# A nanobody against a putative quinol monooxygenase

The binder covers a patch made mostly of β-strands on a putative quinol monooxygenase from Mammaliicoccus sciuri. Aliphatic and aromatic side chains make much of this surface hydrophobic, with threonines, serines and a few charged residues among and around them.

Target sequence: MVEKDYVYCTAIIKSTNKVDYDQLIDIFKELEKNTSEEEGCISFQVIPMLKEKGTIALWEVWKDKEAFYKHHSFSHTIRIAEQKLTEVIVFESSVKLEI

Starting nanobody: QVQLVETGGGLVQPGGSLRLSCAASGFTFSSYAMGWARQVPGKGLEWVSYIYTDGYTYYQDSVKGRFTISRDNAKSTVYLQMNSLKPEDTAVYYCATGYGDYPPYFGNASWGQGTQVTVSS

In silico complex, binder last:
Amino acid sequence: MVEKDYVYCTAIIKSTNKVDYDQLIDIFKELEKNTSEEEGCISFQVIPMLKEKGTIALWEVWKDKEAFYKHHSFSHTIRIAEQKLTEVIVFESSVKLEI
Amino acid sequence: QVQLVETGGGLVQPGGSLRLSCAASGFTFSSYAMGWARQVPGKGLEWVSYIYTDGYTYYQDSVKGRFTISRDNAKSTVYLQMNSLKPEDTAVYYCATGYGDYPPYFGNASWGQGTQVTVSS
């Protein structure tokens, strides 16, 4: 039985082709490392998909909604978002979230 | 009706090996990415490995070089060979399928019942 109190999020993101795919994966693996150290982050996984599609899956597990919202305020997250290296094509969560 | 049945778990000492199997039915197996997730006691579900329809594989960093995922489309079965097992690999392991080439969303995954792997000295 999956832990019911955690917030589960899945995202599929697609490269904007500003960097090549292997570079994109390296950048997001650094985000994975930094995000995994955040208080309230239970798991944050960057999952490469097929290179020719330019997509990456993000599997996220947060202690609660507050941890999810705080993630978007950290400098390591904002620095990646400002580069506009990806766009979100799918987002789903186990509870309703304000995106 | 999708059914996924995991087998091969058990108790093993550190450094040992296990091979998990997942028999799938109720869908066109060769058209779906397959994966293994695990739930460590007191923690959420995390992905261990995926194998895509074209044979591309993903492994989380903590298992790279120790675990190998494979699939047999003729038998509709996915395998996880786990070598050099460590106490931190102790978990319930679940086989799962998503939607075509995508990893599953939490809400749309089909999951098996799980198989316990315990690594203890």

Numbering runs sequentially along each chain rather than following an antibody scheme. All structures and shifts in binding described here come from computation, and none has been checked by experiment.

In the starting model, the binder's framework residues Gly42, Leu45 and Trp47 make backbone hydrogen bonds to the target. CDR2 lies along target Ile47, Pro48 and Met49, while CDR3 spreads from target Leu50 across to Trp59 and Glu92. Each candidate mutates the working design, meaning the best binder so far, and is compared with it.

## CDR2 and CDR3 across the strands

Tyr58Arg/Tyr102Leu is a far poorer predicted binder than the starting nanobody. In CDR2, Tyr58 rests against target Ile47 and Pro48, and in CDR3, Tyr102 lies against target Met49. The candidate cannot be placed reliably on the target, so its new contacts are unknown. Taking two rings off a hydrophobic stretch is a plausible cost, though the pairing hides each mutation's share.

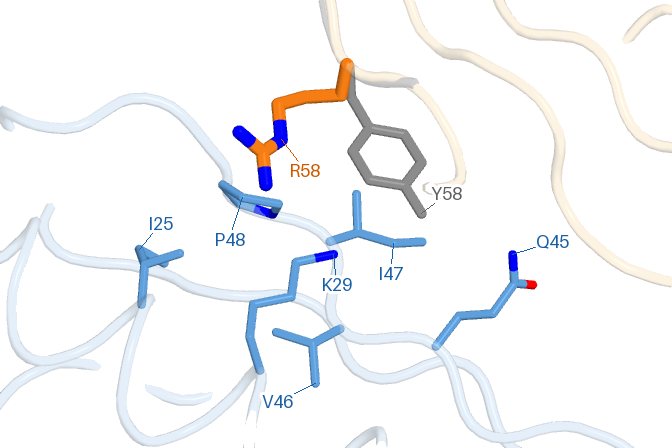
Tyr58Arg overlaid on the earlier pose, with the old side chain in gray, the new one in orange, and target residues including Lys29, Ile47 and Pro48 in blue. Here and below, any dashes link polar atoms that lie close in one sampled model; the description keeps to bonds found in a majority of the models.

With Tyr32Asn/Tyr58Asn/Tyr105Phe, the nanobody is a poorer predicted binder. Tyr32 in CDR1 has no consistent contact, whereas Tyr105 in CDR3 sits on target Thr10, Val90 and Glu92. No dependable complex emerges. A small, polar asparagine at binder position 58 would probably cover target Ile47 and Pro48 badly, but any of the three mutations could contribute.

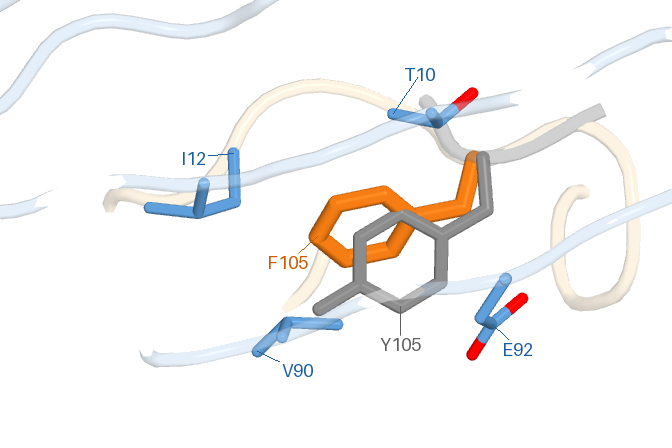
Tyr105Phe beside target Thr10, Ile12, Val90 and Glu92.

The candidate Ala33Val/Tyr58Leu/Asn108Met is also a poorer predicted binder. Neither Ala33 in CDR1 nor Asn108 in CDR3 steadily engages the target, which leaves Tyr58 as the only established contact altered. Leucine is hydrophobic but lacks the flat face that suits packing on proline. With the pose uncertain and two other mutations present, that explanation is tentative.

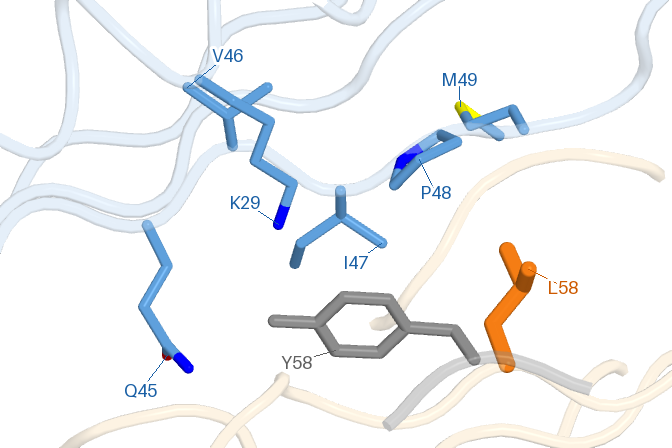
Tyr58Leu near target Ile47, Pro48 and Met49.

Asp54Glu/Tyr105Thr gives a poorer predicted binder. Asp54 in CDR2 sits near the like charge of target Glu52, and glutamate keeps that charge on a longer arm. Threonine is much shorter than binder Tyr105 and may fail to span target Thr10, Val90 and Glu92. The modelled placement is too doubtful to confirm either idea.

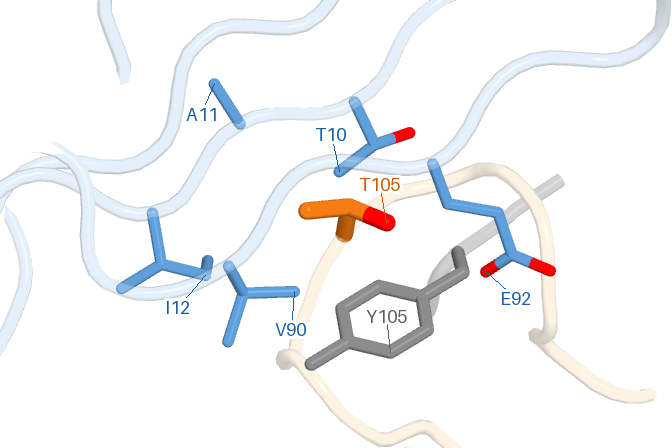
Tyr105Thr overlaid on the earlier pose, with target Thr10, Ile12, Val90 and Glu92.

## CDR3 around target Leu50, Met49 and Trp59

On its own, Asp101Tyr makes the nanobody a poorer predicted binder. This CDR3 aspartate leans on target Leu50 and forms a salt bridge with target Lys53. Tyrosine is neutral and much larger, so lost charge pairing or crowding may be responsible, although the candidate has no trustworthy pose to inspect.

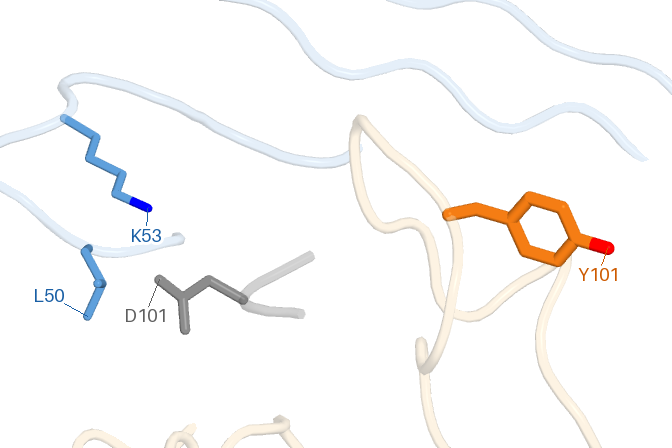
Asp101Tyr overlaid on the earlier pose, beside target Leu50 and Lys53.

Asp101Gln/Phe106Ile is likewise a poorer predicted binder. Glutamine stays polar but gives up the charge that pairs with target Lys53. Further along CDR3, isoleucine replaces a ring that contacts target Val2, Tyr8, Trp59 and Ser94. The new interface is unresolved, and the loss cannot be assigned to one mutation.

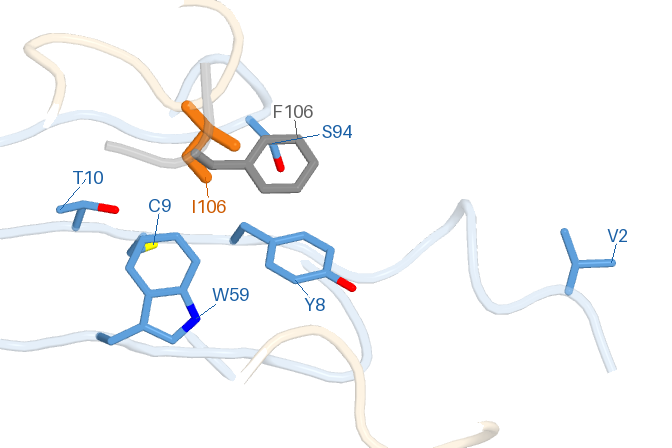
Phe106Ile among target Val2, Tyr8, Trp59 and Ser94.

Tyr102Ser is about as good a predicted binder as the starting nanobody, which remains the working design. Where the tyrosine lies against target Met49, serine only grazes it, and binder Phe106 gains a backbone hydrogen bond to target Thr10. The new bond may offset the lost packing, or the ring may contribute little in this version of the loop.

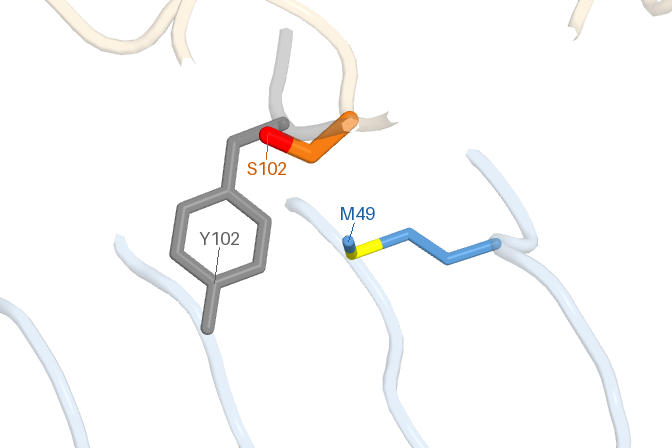
Tyr102Ser next to target Met49.

Tyr56Arg/Pro103Ile is a better predicted binder and becomes the working design. In CDR2, Tyr56 only brushes target Pro48, Met49 and Leu50, whereas arginine forms a salt bridge with target Glu52. In CDR3, isoleucine keeps the proline's contacts with target Met49 and Ala57 and extends to Thr10, Ile47 and Trp59. Both a complementary charge and a better-filled hydrophobic patch make chemical sense, but neither mutation is tested alone.

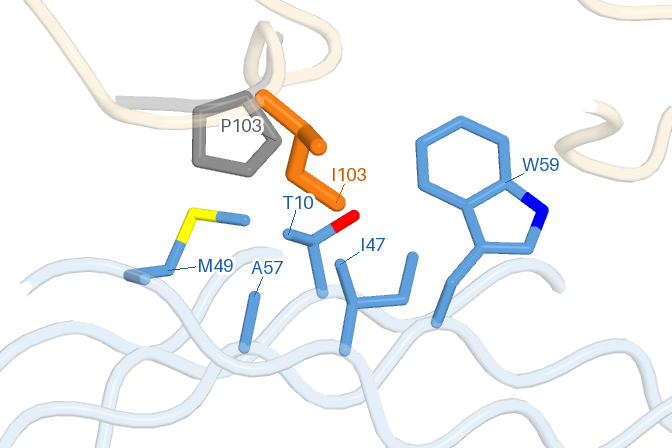
Pro103Ile against target Thr10, Ile47, Met49, Ala57 and Trp59.

## The aromatic contacts of both loops

Adding Phe106Tyr produces a far poorer predicted binder. In the working design, Phe106 nestles against target Tyr8, Trp59 and Ser94 and makes a backbone hydrogen bond to target Glu92. Tyrosine adds only a hydroxyl, yet no convincing complex results. The site may lack either the room or a hydrogen-bonding partner for that polar tip.

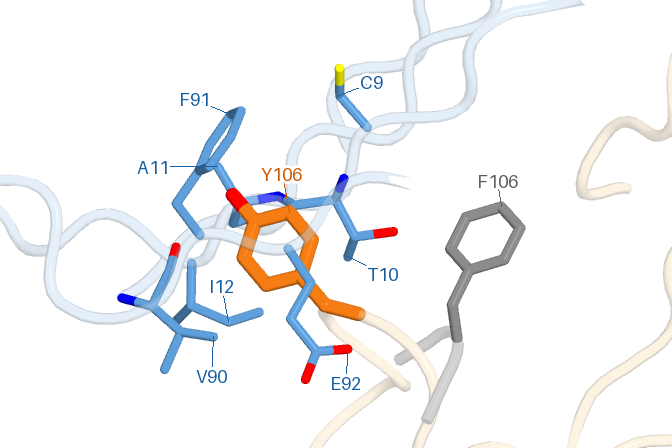
Phe106Tyr overlaid on the earlier pose, with target Thr10, Ile12, Val90 and Glu92.

Tyr58Arg, now by itself, is a far poorer predicted binder. It trades the ring on target Ile47 and Pro48 for a flexible, charged chain, and the binder's placement becomes uncertain. Arginine probably suits these nonpolar partners badly, and nearby target Lys29 may repel it. In this background, the mutation needs no help from Tyr102Leu to cause a large loss.

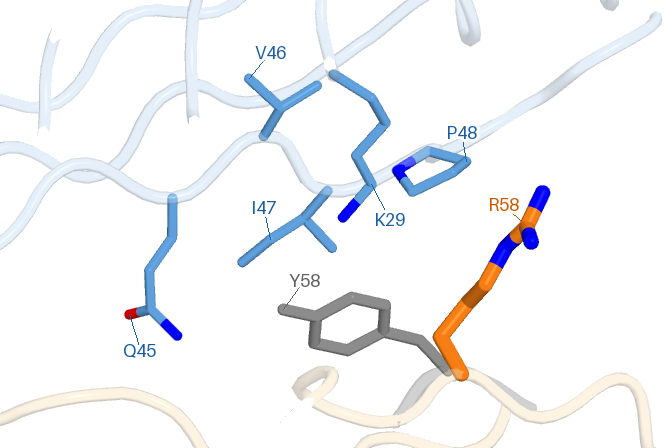
Tyr58Arg overlaid on the earlier pose, near target Lys29, Ile47 and Pro48.

The pair Tyr52His/Pro104Ile yields a far poorer predicted binder. Tyr52 in CDR2 hydrogen-bonds to the backbone of target Pro48 and rests on Met49, while Pro104 in CDR3 has only glancing contact with target Thr10 and Trp59. Histidine may be too short to make the same bond, and removing proline may loosen the loop. Without a reliable pose or separate mutations, both remain possible.

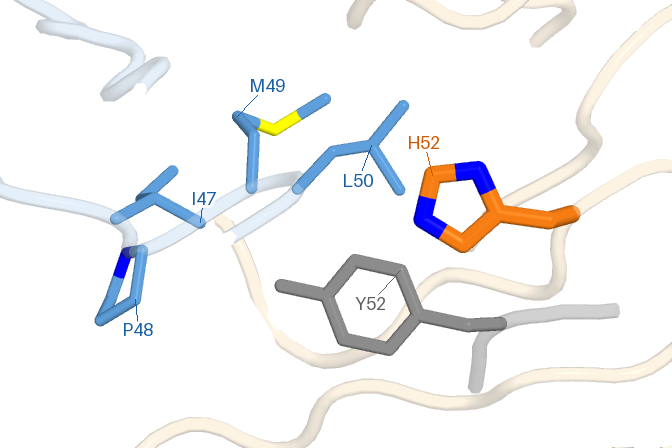
Tyr52His alongside target Ile47, Pro48, Met49 and Leu50.

With Tyr102Ile, the candidate is a poorer predicted binder. In the current working design, Tyr102 reaches target Ile12, Met49, Leu50 and Thr55, while isoleucine manages only a light touch on Met49. Serine's earlier neutral result comes from a background in which the ring meets Met49 alone. The tyrosine therefore seems to matter more once it is broadly engaged, though the two replacements also differ in chemistry.

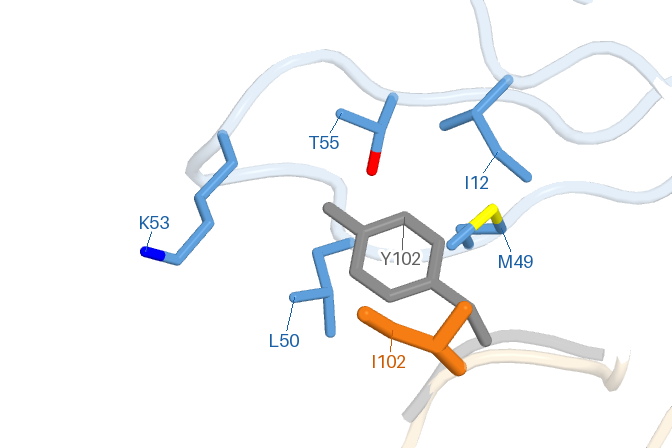
Tyr102Ile with target Ile12, Met49, Leu50 and Thr55.

Tyr105Phe alone makes a better predicted binder and is carried forward. The tyrosine contacts target Ile12, Val90 and Glu92, and the phenylalanine settles on Thr10, Val90 and Glu92. Elsewhere, binder framework residue Gln39 gains a hydrogen bond to the backbone of target Met1 and packing against Val2. Dropping the hydroxyl may make the ring easier to bury. The result also suggests that the earlier loss with Tyr32Asn/Tyr58Asn/Tyr105Phe arises elsewhere.

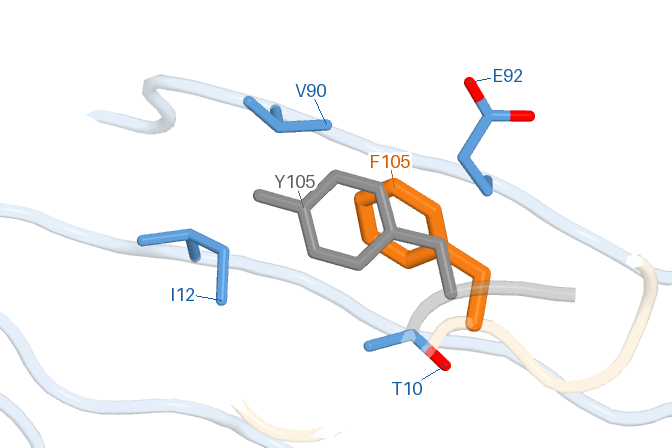
Tyr105Phe over target Thr10, Ile12, Val90 and Glu92.

As a single mutation, Tyr58Leu gives a far poorer predicted binder. The ring again starts on target Ile47 and Pro48, and the leucine candidate finds no well-defined position on the target. Since both a charged and an aliphatic replacement fare badly, the site appears to need the shape or reach of tyrosine, beyond simple hydrophobicity.

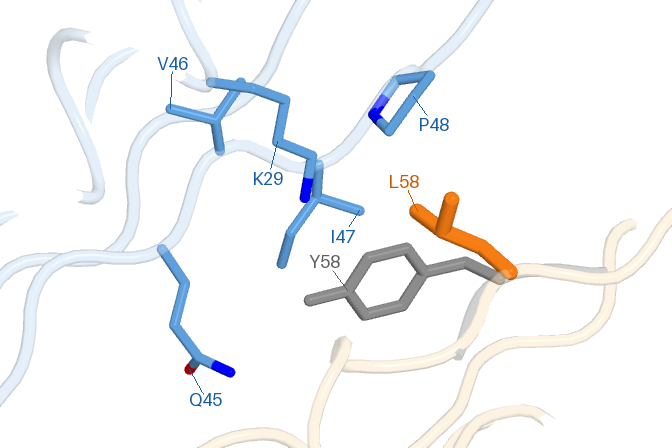
Tyr58Leu overlaid on the earlier pose, beside target Val46, Ile47 and Pro48.

## The flanks of CDR3 and the CDR2 edge

Tyr32Asn/Phe106Ile/Gly107Arg is a better predicted binder, and all three mutations enter the working design. Binder position 32 has no steady contact before or after. Ile106 keeps the phenylalanine's packing on target Val2, Tyr8, Trp59 and Ser94 and makes a backbone hydrogen bond to target Glu92.

The largest change in contacts is at binder position 107, where glycine has no lasting partner. Arginine lies against target Glu92, forms a salt bridge and a backbone hydrogen bond with it, and also bonds to the backbone of target Ser93. In addition, binder Asp61 pairs with target Lys29, and binder Phe105 reaches target Ile12. The arginine is an attractive explanation for the gain, but no candidate isolates it.

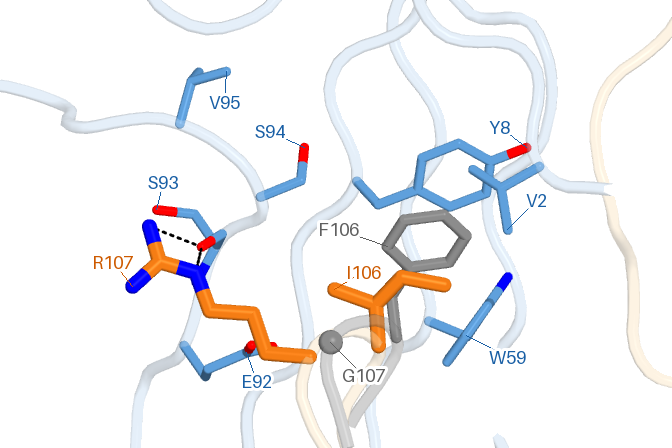
Phe106Ile and Gly107Arg with target Tyr8, Trp59, Glu92, Ser93 and Ser94.

Tyr58Val/Asp101Ile results in a far poorer predicted binder. Valine is too small to replace the ring's coverage of target Ile47 and Pro48. Binder Asp101 at this stage touches target Leu50 without its earlier salt bridge, so isoleucine might seem a reasonable match. The candidate has no credible pose, however, and the history of position 58 makes valine a suspect without clearing isoleucine.

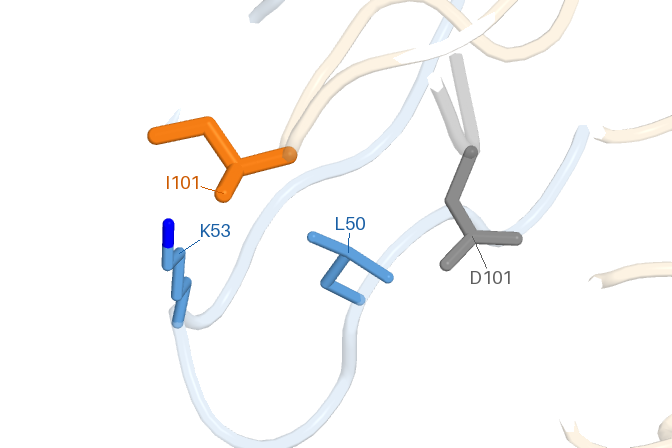
Asp101Ile overlaid on the earlier pose, next to target Leu50 and Lys53.

Introducing Tyr99Asn gives a better predicted binder, which becomes the working design. Neither tyrosine nor asparagine at this CDR3 position holds a steady contact with the target, so the interface does not explain the gain. An indirect effect on loop shape is possible.

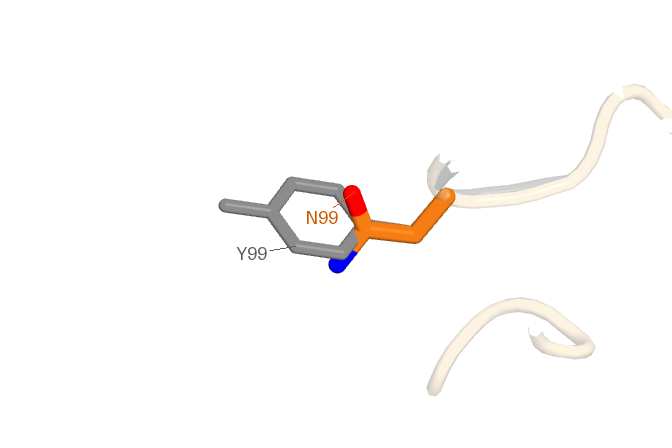
Tyr99Asn, with no target residue close enough to be drawn.

Tyr52Phe is a far poorer predicted binder and is not kept. Removing the hydroxyl eliminates the hydrogen bond to the backbone of target Pro48, and the ring no longer holds on to Met49 or any other target residue. The binder shifts as a whole: its Gly42 loses the bond to target Tyr6, its Tyr58 leaves target Pro48, and its Asp61 moves away from the like charge of target Glu32. The hydroxyl thus appears to help fix the nanobody's position.

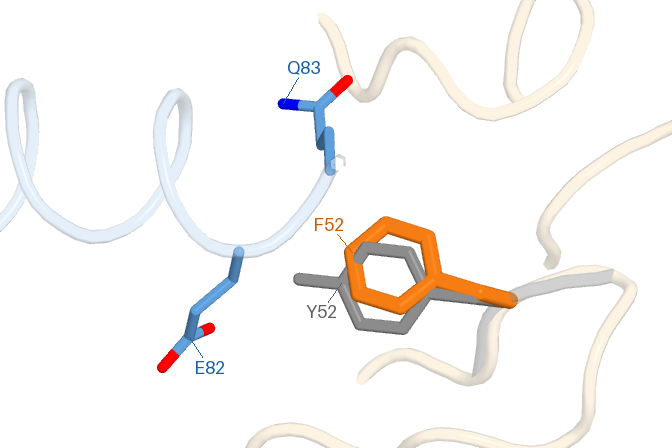
Tyr52Phe, with the old binder overlaid on the new pose, near target Glu82 and Gln83.

## The interface as a whole

The best design carries Tyr32Asn/Tyr56Arg/Tyr99Asn/Pro103Ile/Tyr105Phe/Phe106Ile/Gly107Arg. It is a far better predicted binder than the starting nanobody, and its interface is modelled with confidence.

Final sequence: QVQLVETGGGLVQPGGSLRLSCAASGFTFSSNAMGWARQVPGKGLEWVSYIYTDGRTYYQDSVKGRFTISRDNAKSTVYLQMNSLKPEDTAVYYCATGNGDYIPFIRNASWGQGTQVTVSS

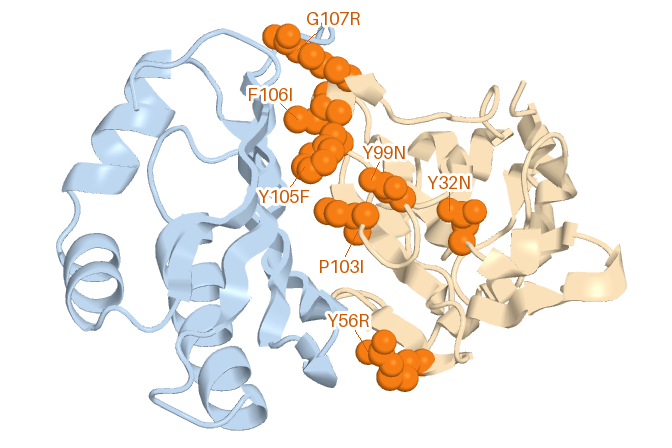
The whole final complex, with the target in pale blue, the binder in pale orange, and side chains that differ from the start as orange spheres.

The predictions favor a binder that keeps two CDR2 tyrosines: Tyr52 for its hydroxyl bond to the backbone of target Pro48, and Tyr58 for its ring on target Ile47 and Pro48. The framework contacts of Gly42, Leu45 and Trp47 are present in both the starting and final models, though no mutation tests them.

In CDR3, the favored side chains are largely hydrophobic. Ile103 fills the patch around target Ile47, Ala57 and Trp59, and Phe105 covers target Thr10, Ile12 and Val90. Isoleucine or phenylalanine at 106 meets target Tyr8 and Trp59. Tyr102 spreads over target Ile12, Met49 and Leu50 and, in the final model, hydrogen-bonds to Thr55.

Around this core, arginines at binder positions 56 and 107 accompany predicted gains, each alongside other mutations. Their salt bridges are absent from the final model, where Arg56 bonds to the backbone of target Met49 and Arg107 to that of target Ser93 and Ser94, so reach and hydrogen bonding may matter as much as charge. Binder Asn99 is favored without an evident contact, and Asp101 is best retained.

The predictions argue against removing the hydroxyl at binder position 52, adding one to the ring at 106, shrinking Tyr102 once it is broadly engaged, or putting a nonaromatic side chain at 58.